# Mutating a minibinder against a Nudix hydrolase domain

The binder covers a varied surface on a Nudix hydrolase domain-containing protein from Actinomycetes. The site includes a proline-rich stretch running from a strand into a loop, a patch of leucine and methionine edged with basic residues, and an acidic spot at the start of a helix.

Target sequence: MSLFDDTVLVLKGYEDQEELREAYLGHLEAHPDGTWKSCHAGHITASALVVDPERGQVLLTLHKKLRMWLQMGGHCEPGDATLAAAALREATEESGIPGLTLLPGGPVRLDRHPIPAPCHWHFDVQYAVVAPPGAVHAISDESLDVRWFGYDEVADVADESVVRLLEATRSRL

Starting minibinder, 83 residues: RPKRFFTQSDREELGERLAELLGEDEEEVKRGLWRVFEHLDEAGDGEVDIDDFSNKVLRFYAMVLSEDQMDKLRRILEEIKNQ

Folding the sequences together gives this model.
Amino acid sequence: MSLFDDTVLVLKGYEDQEELREAYLGHLEAHPDGTWKSCHAGHITASALVVDPERGQVLLTLHKKLRMWLQMGGHCEPGDATLAAAALREATEESGIPGLTLLPGGPVRLDRHPIPAPCHWHFDVQYAVVAPPGAVHAISDESLDVRWFGYDEVADVADESVVRLLEATRSRL
Amino acid sequence: RPKRFFTQSDREELGERLAELLGEDEEEVKRGLWRVFEHLDEAGDGEVDIDDFSNKVLRFYAMVLSEDQMDKLRRILEEIKNQ
Repeated sequence: MSLFDDTVLVLKGYEDQEELREAYLGHLEAHPDGTWKSCHAGHITASALVVDPERGQVLLTLHKKLRMWLQMGGHCEPGDATLAAAALREATEESGIPGLTLLPGGPVRLDRHPIPAPCHWHFDVQYAVVAPPGAVHAISDESLDVRWFGYDEVADVADESVVRLLEATRSRL
Repeated sequence: RPKRFFTQSDREELGERLAELLGEDEEEVKRGLWRVFEHLDEAGDGEVDIDDFSNKVLRFYAMVLSEDQMDKLRRILEEIKNQ
């Protein structure tokens, strides 16, 4: 099964945000390369919120270029067998934490990002991953800092998109 | 301090300056800025705080801009906010 076929199945199984889900599926129907960065009309991205439910905390990265606290994520790569694997790979690479596990049940949220210049879309598919107890993170070359925040602290440091992702994640824990 | 909303005049100025910065078509850039506005204006009331708009422009442009270009964009946004 291709990454494209997996992504379509993932979206068909997603039971929320119906209008947005239909926009994602419609884009993939029109663009067979829609999971790749090379699709200039817009493409799927995968992201993950790293959580430690035992401590009630999430791991965020202070993006070097953006200078904002964000969840982890990025573009799909040829080696990604599934969209969930892409999200897990990004979270593992950016956090430096071995042994992250996907929260069961597929993505927790969709968020379509308008990307300027040239104007197109990132169709972000957002997962949650659970850190093992006592996990120790590392700072990647793309970030200024990687840090744990308590659930109630996130609204103080991150934007509403991250807060909504946290809310969706917590409803599944 | 008075509430400052992002205006059509702000959109026109930002679109022109950003197109010059990027070497892109001005109308294409303005269309992209409108999409950022719509992303923030979920209620559809047509009022978006200029600080919220500026932060979201930075968030989405970071996907395509270099660090040097991001620094220039921050300066442009600060100038527009202070008008």

All structures and changes in binding here come from computation, not experiment. Each variant is compared with the template, meaning the best design so far.

## 1. Lys56 to Tyr and Arg59 to Met

In binder helix 3, Lys56 forms salt bridges with target Asp159 and Glu160 and hydrogen bonds to Ser161. Binder Arg59 lies against target Leu66 and Leu70. With both mutated, predicted affinity decreases, and the template stays. No reliable pose emerges. Lost charge pairing is a plausible cause, but the two mutations cannot be separated.

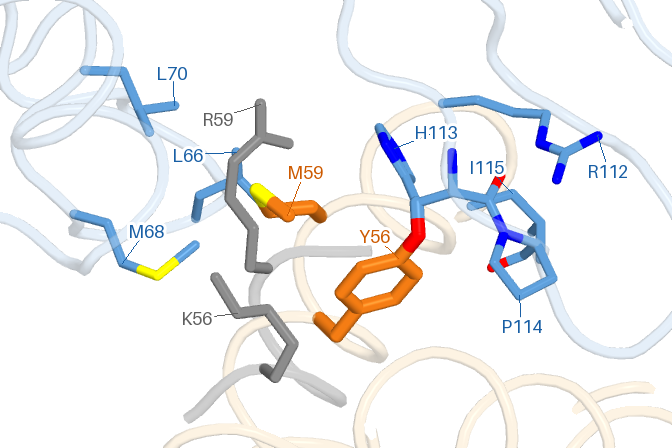
Lys56 to Tyr and Arg59 to Met, with old side chains gray, new ones orange, and target residues including Leu66, Met68 and Leu70 blue. Each close-up shows one of several predicted models, with close polar atoms joined by dashes; the discussion ignores those that don't recur across predictions.

## 2. Ala62 to Val

Ala62, at the end of binder helix 3, touches target Leu66 and makes a backbone hydrogen bond to target Lys65. The variant is predicted to bind more tightly and becomes the template. Valine keeps both contacts and adds packing against that lysine. Its extra methyl groups probably bury more surface, although a few contacts with the proline-rich stretch are lost.

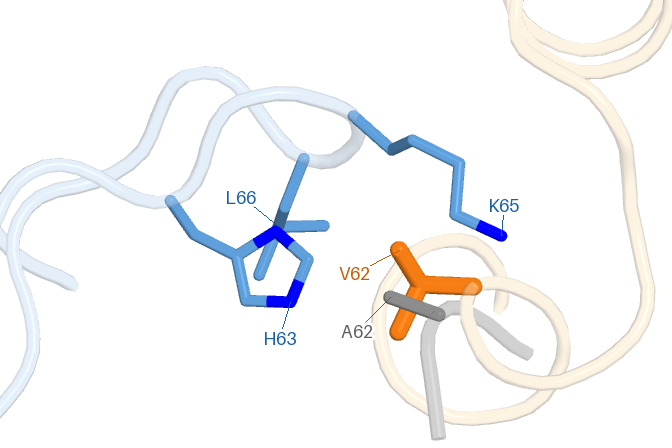
Ala62 to Val beside target His63, Lys65 and Leu66.

## 3. Tyr61 to Lys

Tyr61 of binder helix 3 rests on target Pro116. Lysine here is predicted to impair binding and is not kept. The pose is uncertain, but aromatic rings generally pair well with proline, and a flexible, charged chain is probably a poor substitute.

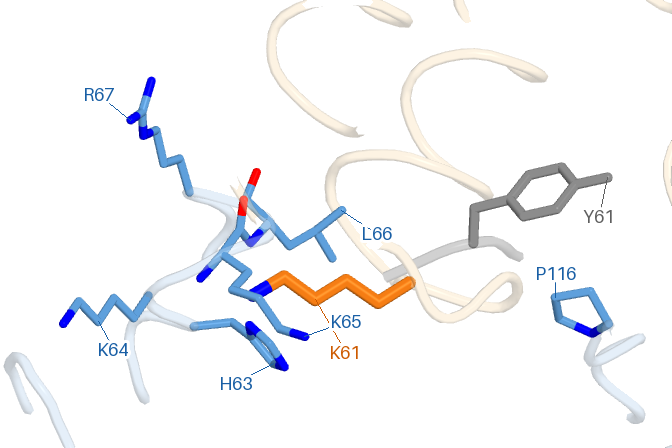
Tyr61 to Lys, with the variant laid onto the template's pose, near target Lys65, Leu66 and Pro116.

## 4. Leu40 to Tyr

Leu40, in binder helix 2, only grazes target Glu160. Predicted binding is improved, and Tyr40 enters the template. The larger side chain reaches target Pro114, while binder Arg35 gains hydrogen bonds to the backbone of target His120 and Ile115. The benefit may come from both the new packing and this nearby adjustment.

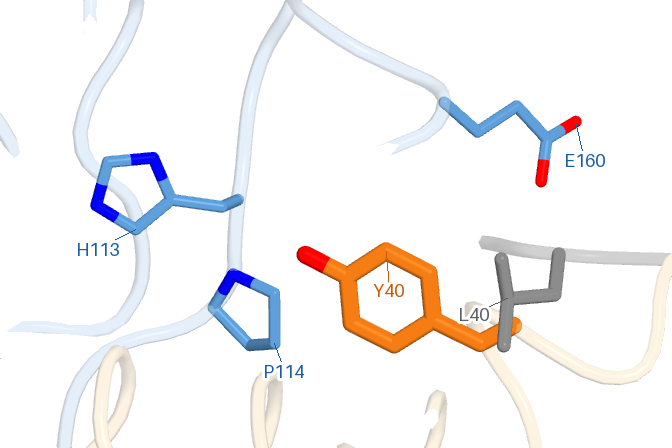
Leu40 to Tyr with target His113, Pro114 and Glu160.

## 5. Phe60 to Trp and Arg74 to Asn

Phe60 in binder helix 3 covers target Pro114, Ile115 and Pro116. Arg74 in binder helix 4 hydrogen bonds to the backbone of target Lys65 and lies against the like-charged target Arg67. Predicted affinity decreases sharply, so both mutations are dropped. The model gives no dependable pose. Tryptophan could be too bulky or asparagine too short, and this variant cannot distinguish the two.

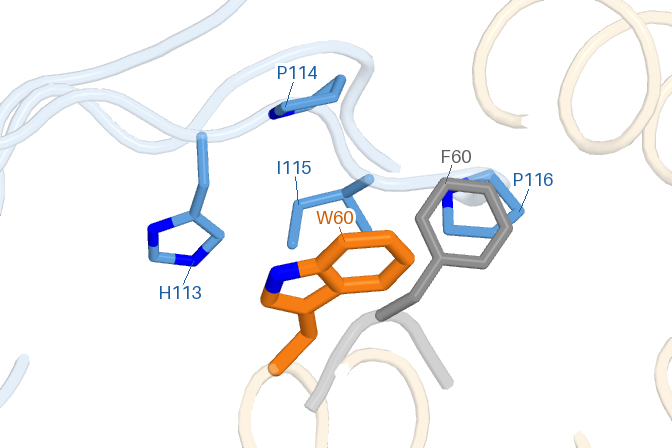
Phe60 to Trp beside target His113 through Pro116.

## 6. Phe60 to Tyr

This mutation adds a hydroxyl to the binder ring that covers target Pro114, Ile115 and Pro116. Predicted binding is essentially unchanged, and the template retains phenylalanine. Tyrosine touches the same residues, suggesting that the ring does the work in this setting.

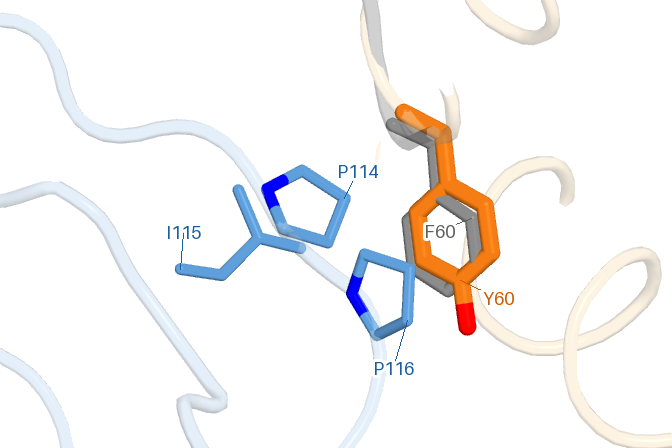
Phe60 to Tyr with target Pro114, Ile115 and Pro116.

## 7. Arg74 to Val

Binder Arg74, which reaches the backbone of target Lys65 and sits beside target Arg67, is now mutated alone. The variant is predicted to bind far more weakly and is set aside. Valine makes no lasting target contact, and the binder shifts. The long arginine may anchor this edge through its hydrogen bond, outweighing repulsion from the nearby positive charge.

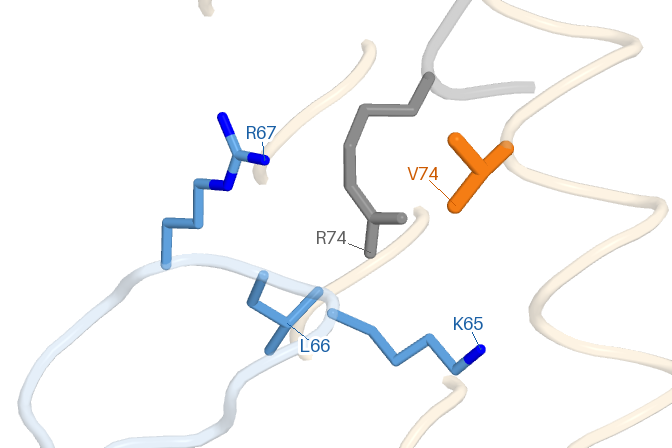
Arg74 to Val near target Lys65, Leu66 and Arg67.

## 8. Ser66 to Asp

Ser66, in the binder loop before helix 4, has only marginal contact with target Lys65. Predicted affinity stays about level, and the serine remains. Aspartate is just as peripheral, apparently too loosely engaged with the lysine to profit from its opposite charge.

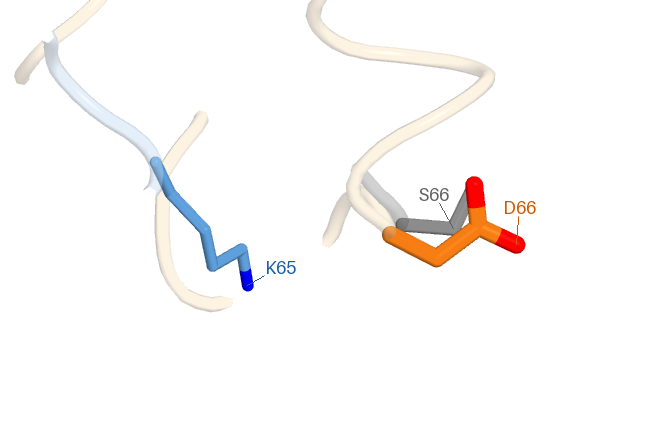
Ser66 to Asp beside target Lys65.

## 9. Phe60 to Leu

An aliphatic branch replaces the binder ring lying over target Pro114, Ile115 and Pro116. Predicted binding is greatly reduced, and phenylalanine stays. No trustworthy pose is available to inspect. Since tyrosine is tolerated, the flat ring probably supplies a fit that hydrophobicity alone does not.

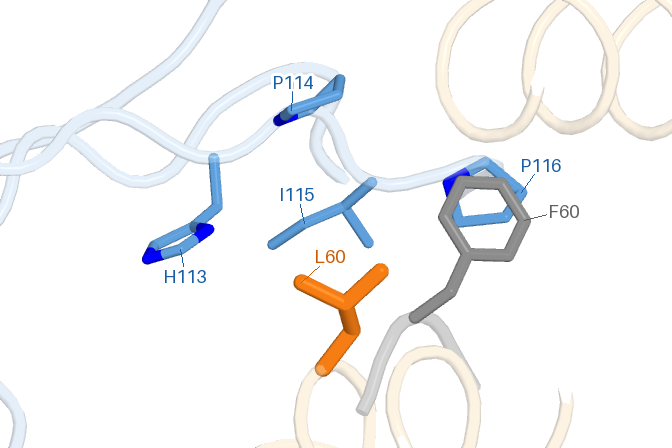
Phe60 to Leu with target His113 through Pro116.

## 10. Asp52 to His

Asp52, in binder helix 3, places a negative charge close to target Glu160. Predicted affinity increases, making this variant the template. Histidine hydrogen bonds to the glutamate and packs against it, so a likely repulsion gives way to a favorable contact. Elsewhere, binder Leu58 meets target Met68, and binder Arg74 regains a hydrogen bond to the backbone of target Leu66.

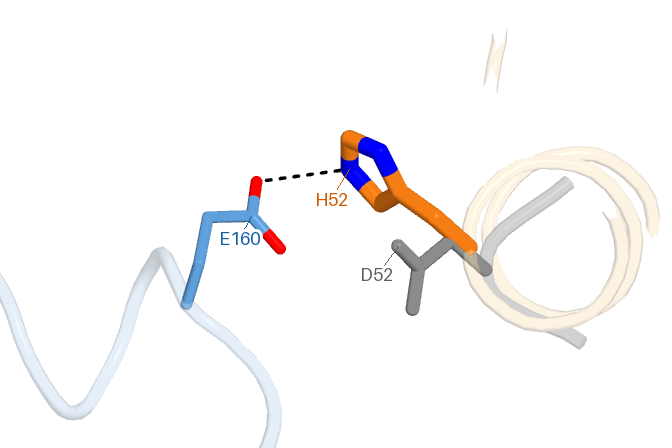
Asp52 to His beside target Glu160.

## 11. Arg74 to Tyr

In this template, binder Arg74 hydrogen bonds to the backbone of target Lys65 and Leu66 and rests against target Arg67. The tyrosine variant is predicted to bind worse and is not carried forward. The ring finds no stable partner, although binder Glu67 picks up contact with target Lys65. Size alone seems unable to replace arginine's flexible reach and hydrogen bond donors.

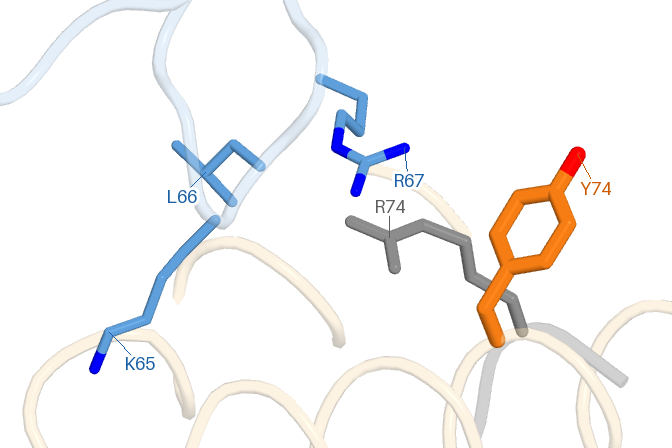
Arg74 to Tyr near target Lys65, Leu66 and Arg67.

## 12. Phe60 to Val and Met70 to Val

Binder Phe60 spans target Pro114 through Pro116, and Met70 in binder helix 4 touches target Leu66. Together the mutations are predicted to impair binding, leaving the template as it is. Val60 keeps the same partners and Val70 touches target Lys65, but binder Arg35 loses its hydrogen bonds to the target backbone. Smaller side chains may seat the binder less snugly, though neither mutation can be blamed alone.

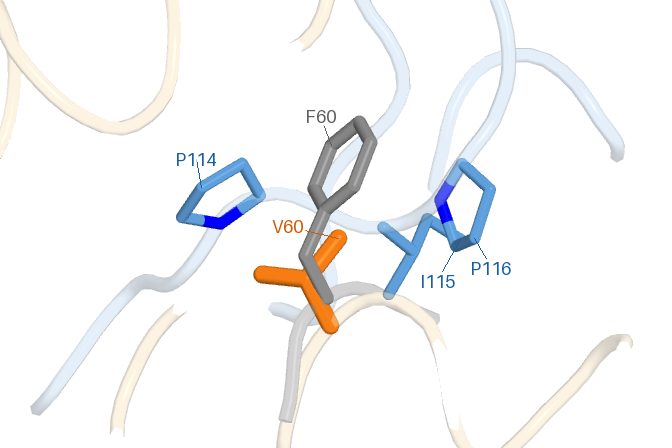
Phe60 to Val with target Pro114, Ile115 and Pro116.

## 13. Arg35 to Lys and Lys56 to Phe

Arg35 of binder helix 2 hydrogen bonds to the backbone of target Ile115 and His120. Binder Lys56 pairs with target Asp159 and Glu160. Predicted binding is reduced, and neither mutation is kept. Lys35 holds the bond to target His120 and touches Pro114 but loses the Ile115 bond, while Phe56 makes no consistent contact. Either loss could matter, and a new salt bridge from binder Arg59 to target Asp159 apparently does not compensate.

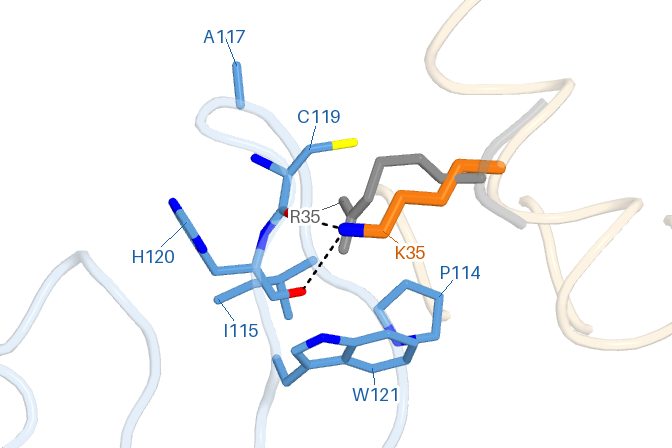
Arg35 to Lys among target residues including Pro114, Ile115, His120 and Trp121.

## 14. Tyr40 to Leu and Phe60 to Tyr

Binder Tyr40, which touches target Pro114, returns to leucine. Binder Phe60, over target Pro114 through Pro116, gains a hydroxyl. This combination is predicted to bind better and becomes the template.

Leu40 has no persistent target contact, and Tyr60 now sits on target His113 and Pro114. Binder Leu18, Leu22 and Glu24 gain contacts with target Pro116, Ala117 and Pro118, respectively, while some packing elsewhere is lost. In earlier templates, Tyr60 alone is neutral and Tyr40 is favored over leucine, so these effects seem to depend on context. Less bulk at position 40 may let the binder settle more broadly around the target loop.

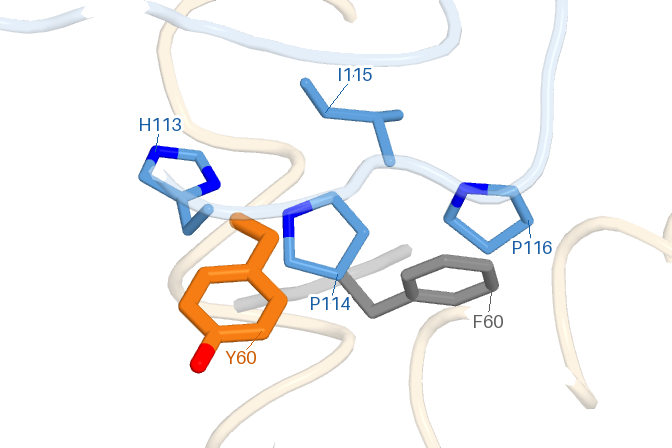
Phe60 to Tyr beside target His113 through Pro116.

## 15. Met63 to Asp

Met63, in the binder loop after helix 3, nestles among target Thr45, Gly74, His75 and His122. Predicted affinity decreases steeply, so methionine is retained. Aspartate only brushes target Lys65 and His122, and the contacts just gained by binder Leu18, Leu22 and Glu24 disappear. A short, charged side chain probably cannot fill this recess and would be costly to bury.

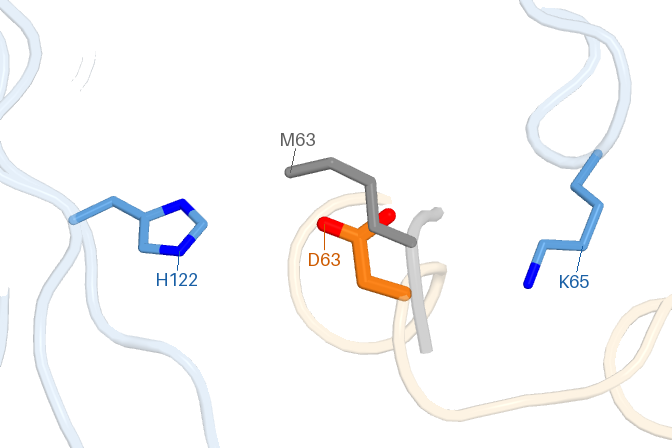
Mutation of Met63 to Asp, with the old binder laid onto the new pose, near target Lys65 and His122.

## 16. Arg35 to Gly

Binder Arg35 now lies against target Pro114, His120 and Trp121 and hydrogen bonds to the target backbone at Ile115, Pro116 and His120. The glycine variant is predicted to bind much more weakly and is discarded. All these interactions vanish, as do the loop contacts of binder Leu18, Leu22 and Glu24. Losing this network is the likely cause, and glycine may also destabilize the helix.

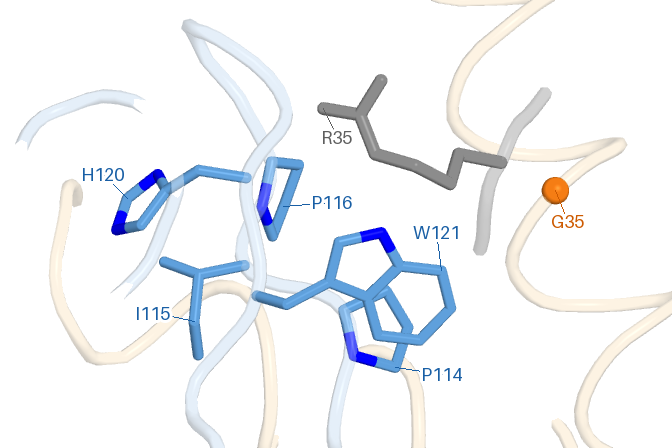
Arg35 to Gly with target Pro114, Ile115, Pro116, His120 and Trp121.

## 17. Glu28 to Leu and Met70 to Arg

Glu28 in binder helix 2 skims target Pro116 and His120, while binder Met70 leans on target Lys65. The pair is predicted to impair binding severely, and the template stands. No pose is well defined. Arginine might be repelled by the target lysine, but there are no contacts to confirm this or to exclude an effect of Leu28.

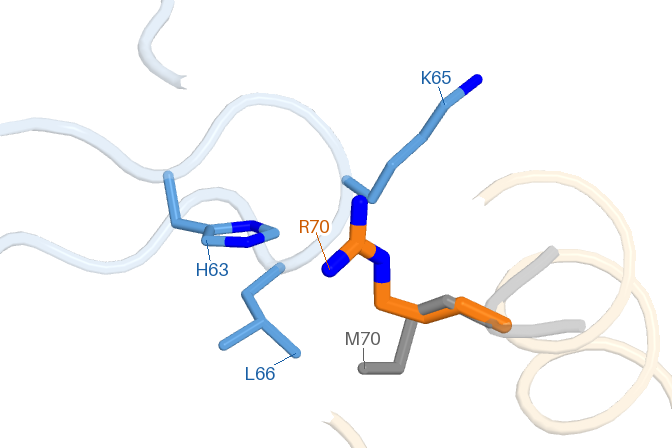
Met70 to Arg, with the variant laid onto the template's pose, near target His63, Lys65 and Leu66.

## The final design

Variant 14 is the best overall and is predicted to bind far more tightly than the start, with a confidently modelled interface. It carries Asp52 to His, Phe60 to Tyr and Ala62 to Val, with position 40 back at its original leucine.

Final sequence: RPKRFFTQSDREELGERLAELLGEDEEEVKRGLWRVFEHLDEAGDGEVDIDHFSNKVLRYYVMVLSEDQMDKLRRILEEIKNQ

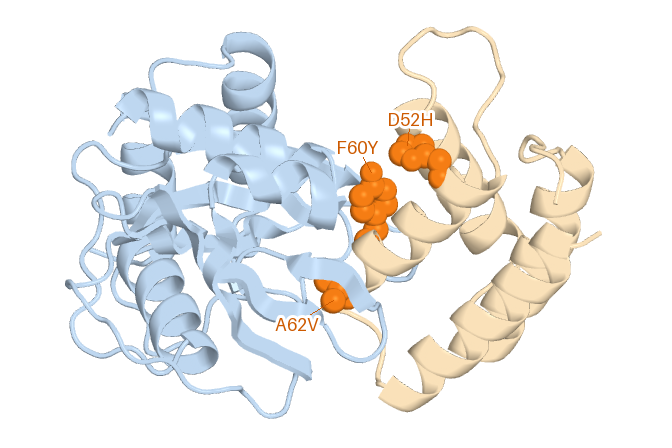
The final complex, with the target pale blue, the binder pale orange, and side chains that differ from the start as orange spheres.

## What this target wants from a binder

Along the target's proline-rich stretch, the predictions favor aromatic packing and hydrogen bonds to the backbone. That means arginine at binder position 35, tyrosine at 61, and phenylalanine or tyrosine at 60. Positions 40 and 60 are best judged together, with Leu40 and Tyr60 the preferred pair among those tried.

In the recess by target His122, the predictions favor a long, nonpolar side chain such as binder Met63, with valine preferred to alanine at neighboring position 62. Facing target Asp159 and Glu160, they favor histidine over aspartate at binder position 52. Binder Lys56 also appears useful there, though it is only ever mutated alongside another residue. Near target Lys65, arginine is the best residue tried at binder position 74, although its backbone hydrogen bonds are absent from the final model, which leaves the reason uncertain.

The predictions argue against lysine at binder position 61, aspartate at 63, an aliphatic residue at 60, and removal of the side chain at 35.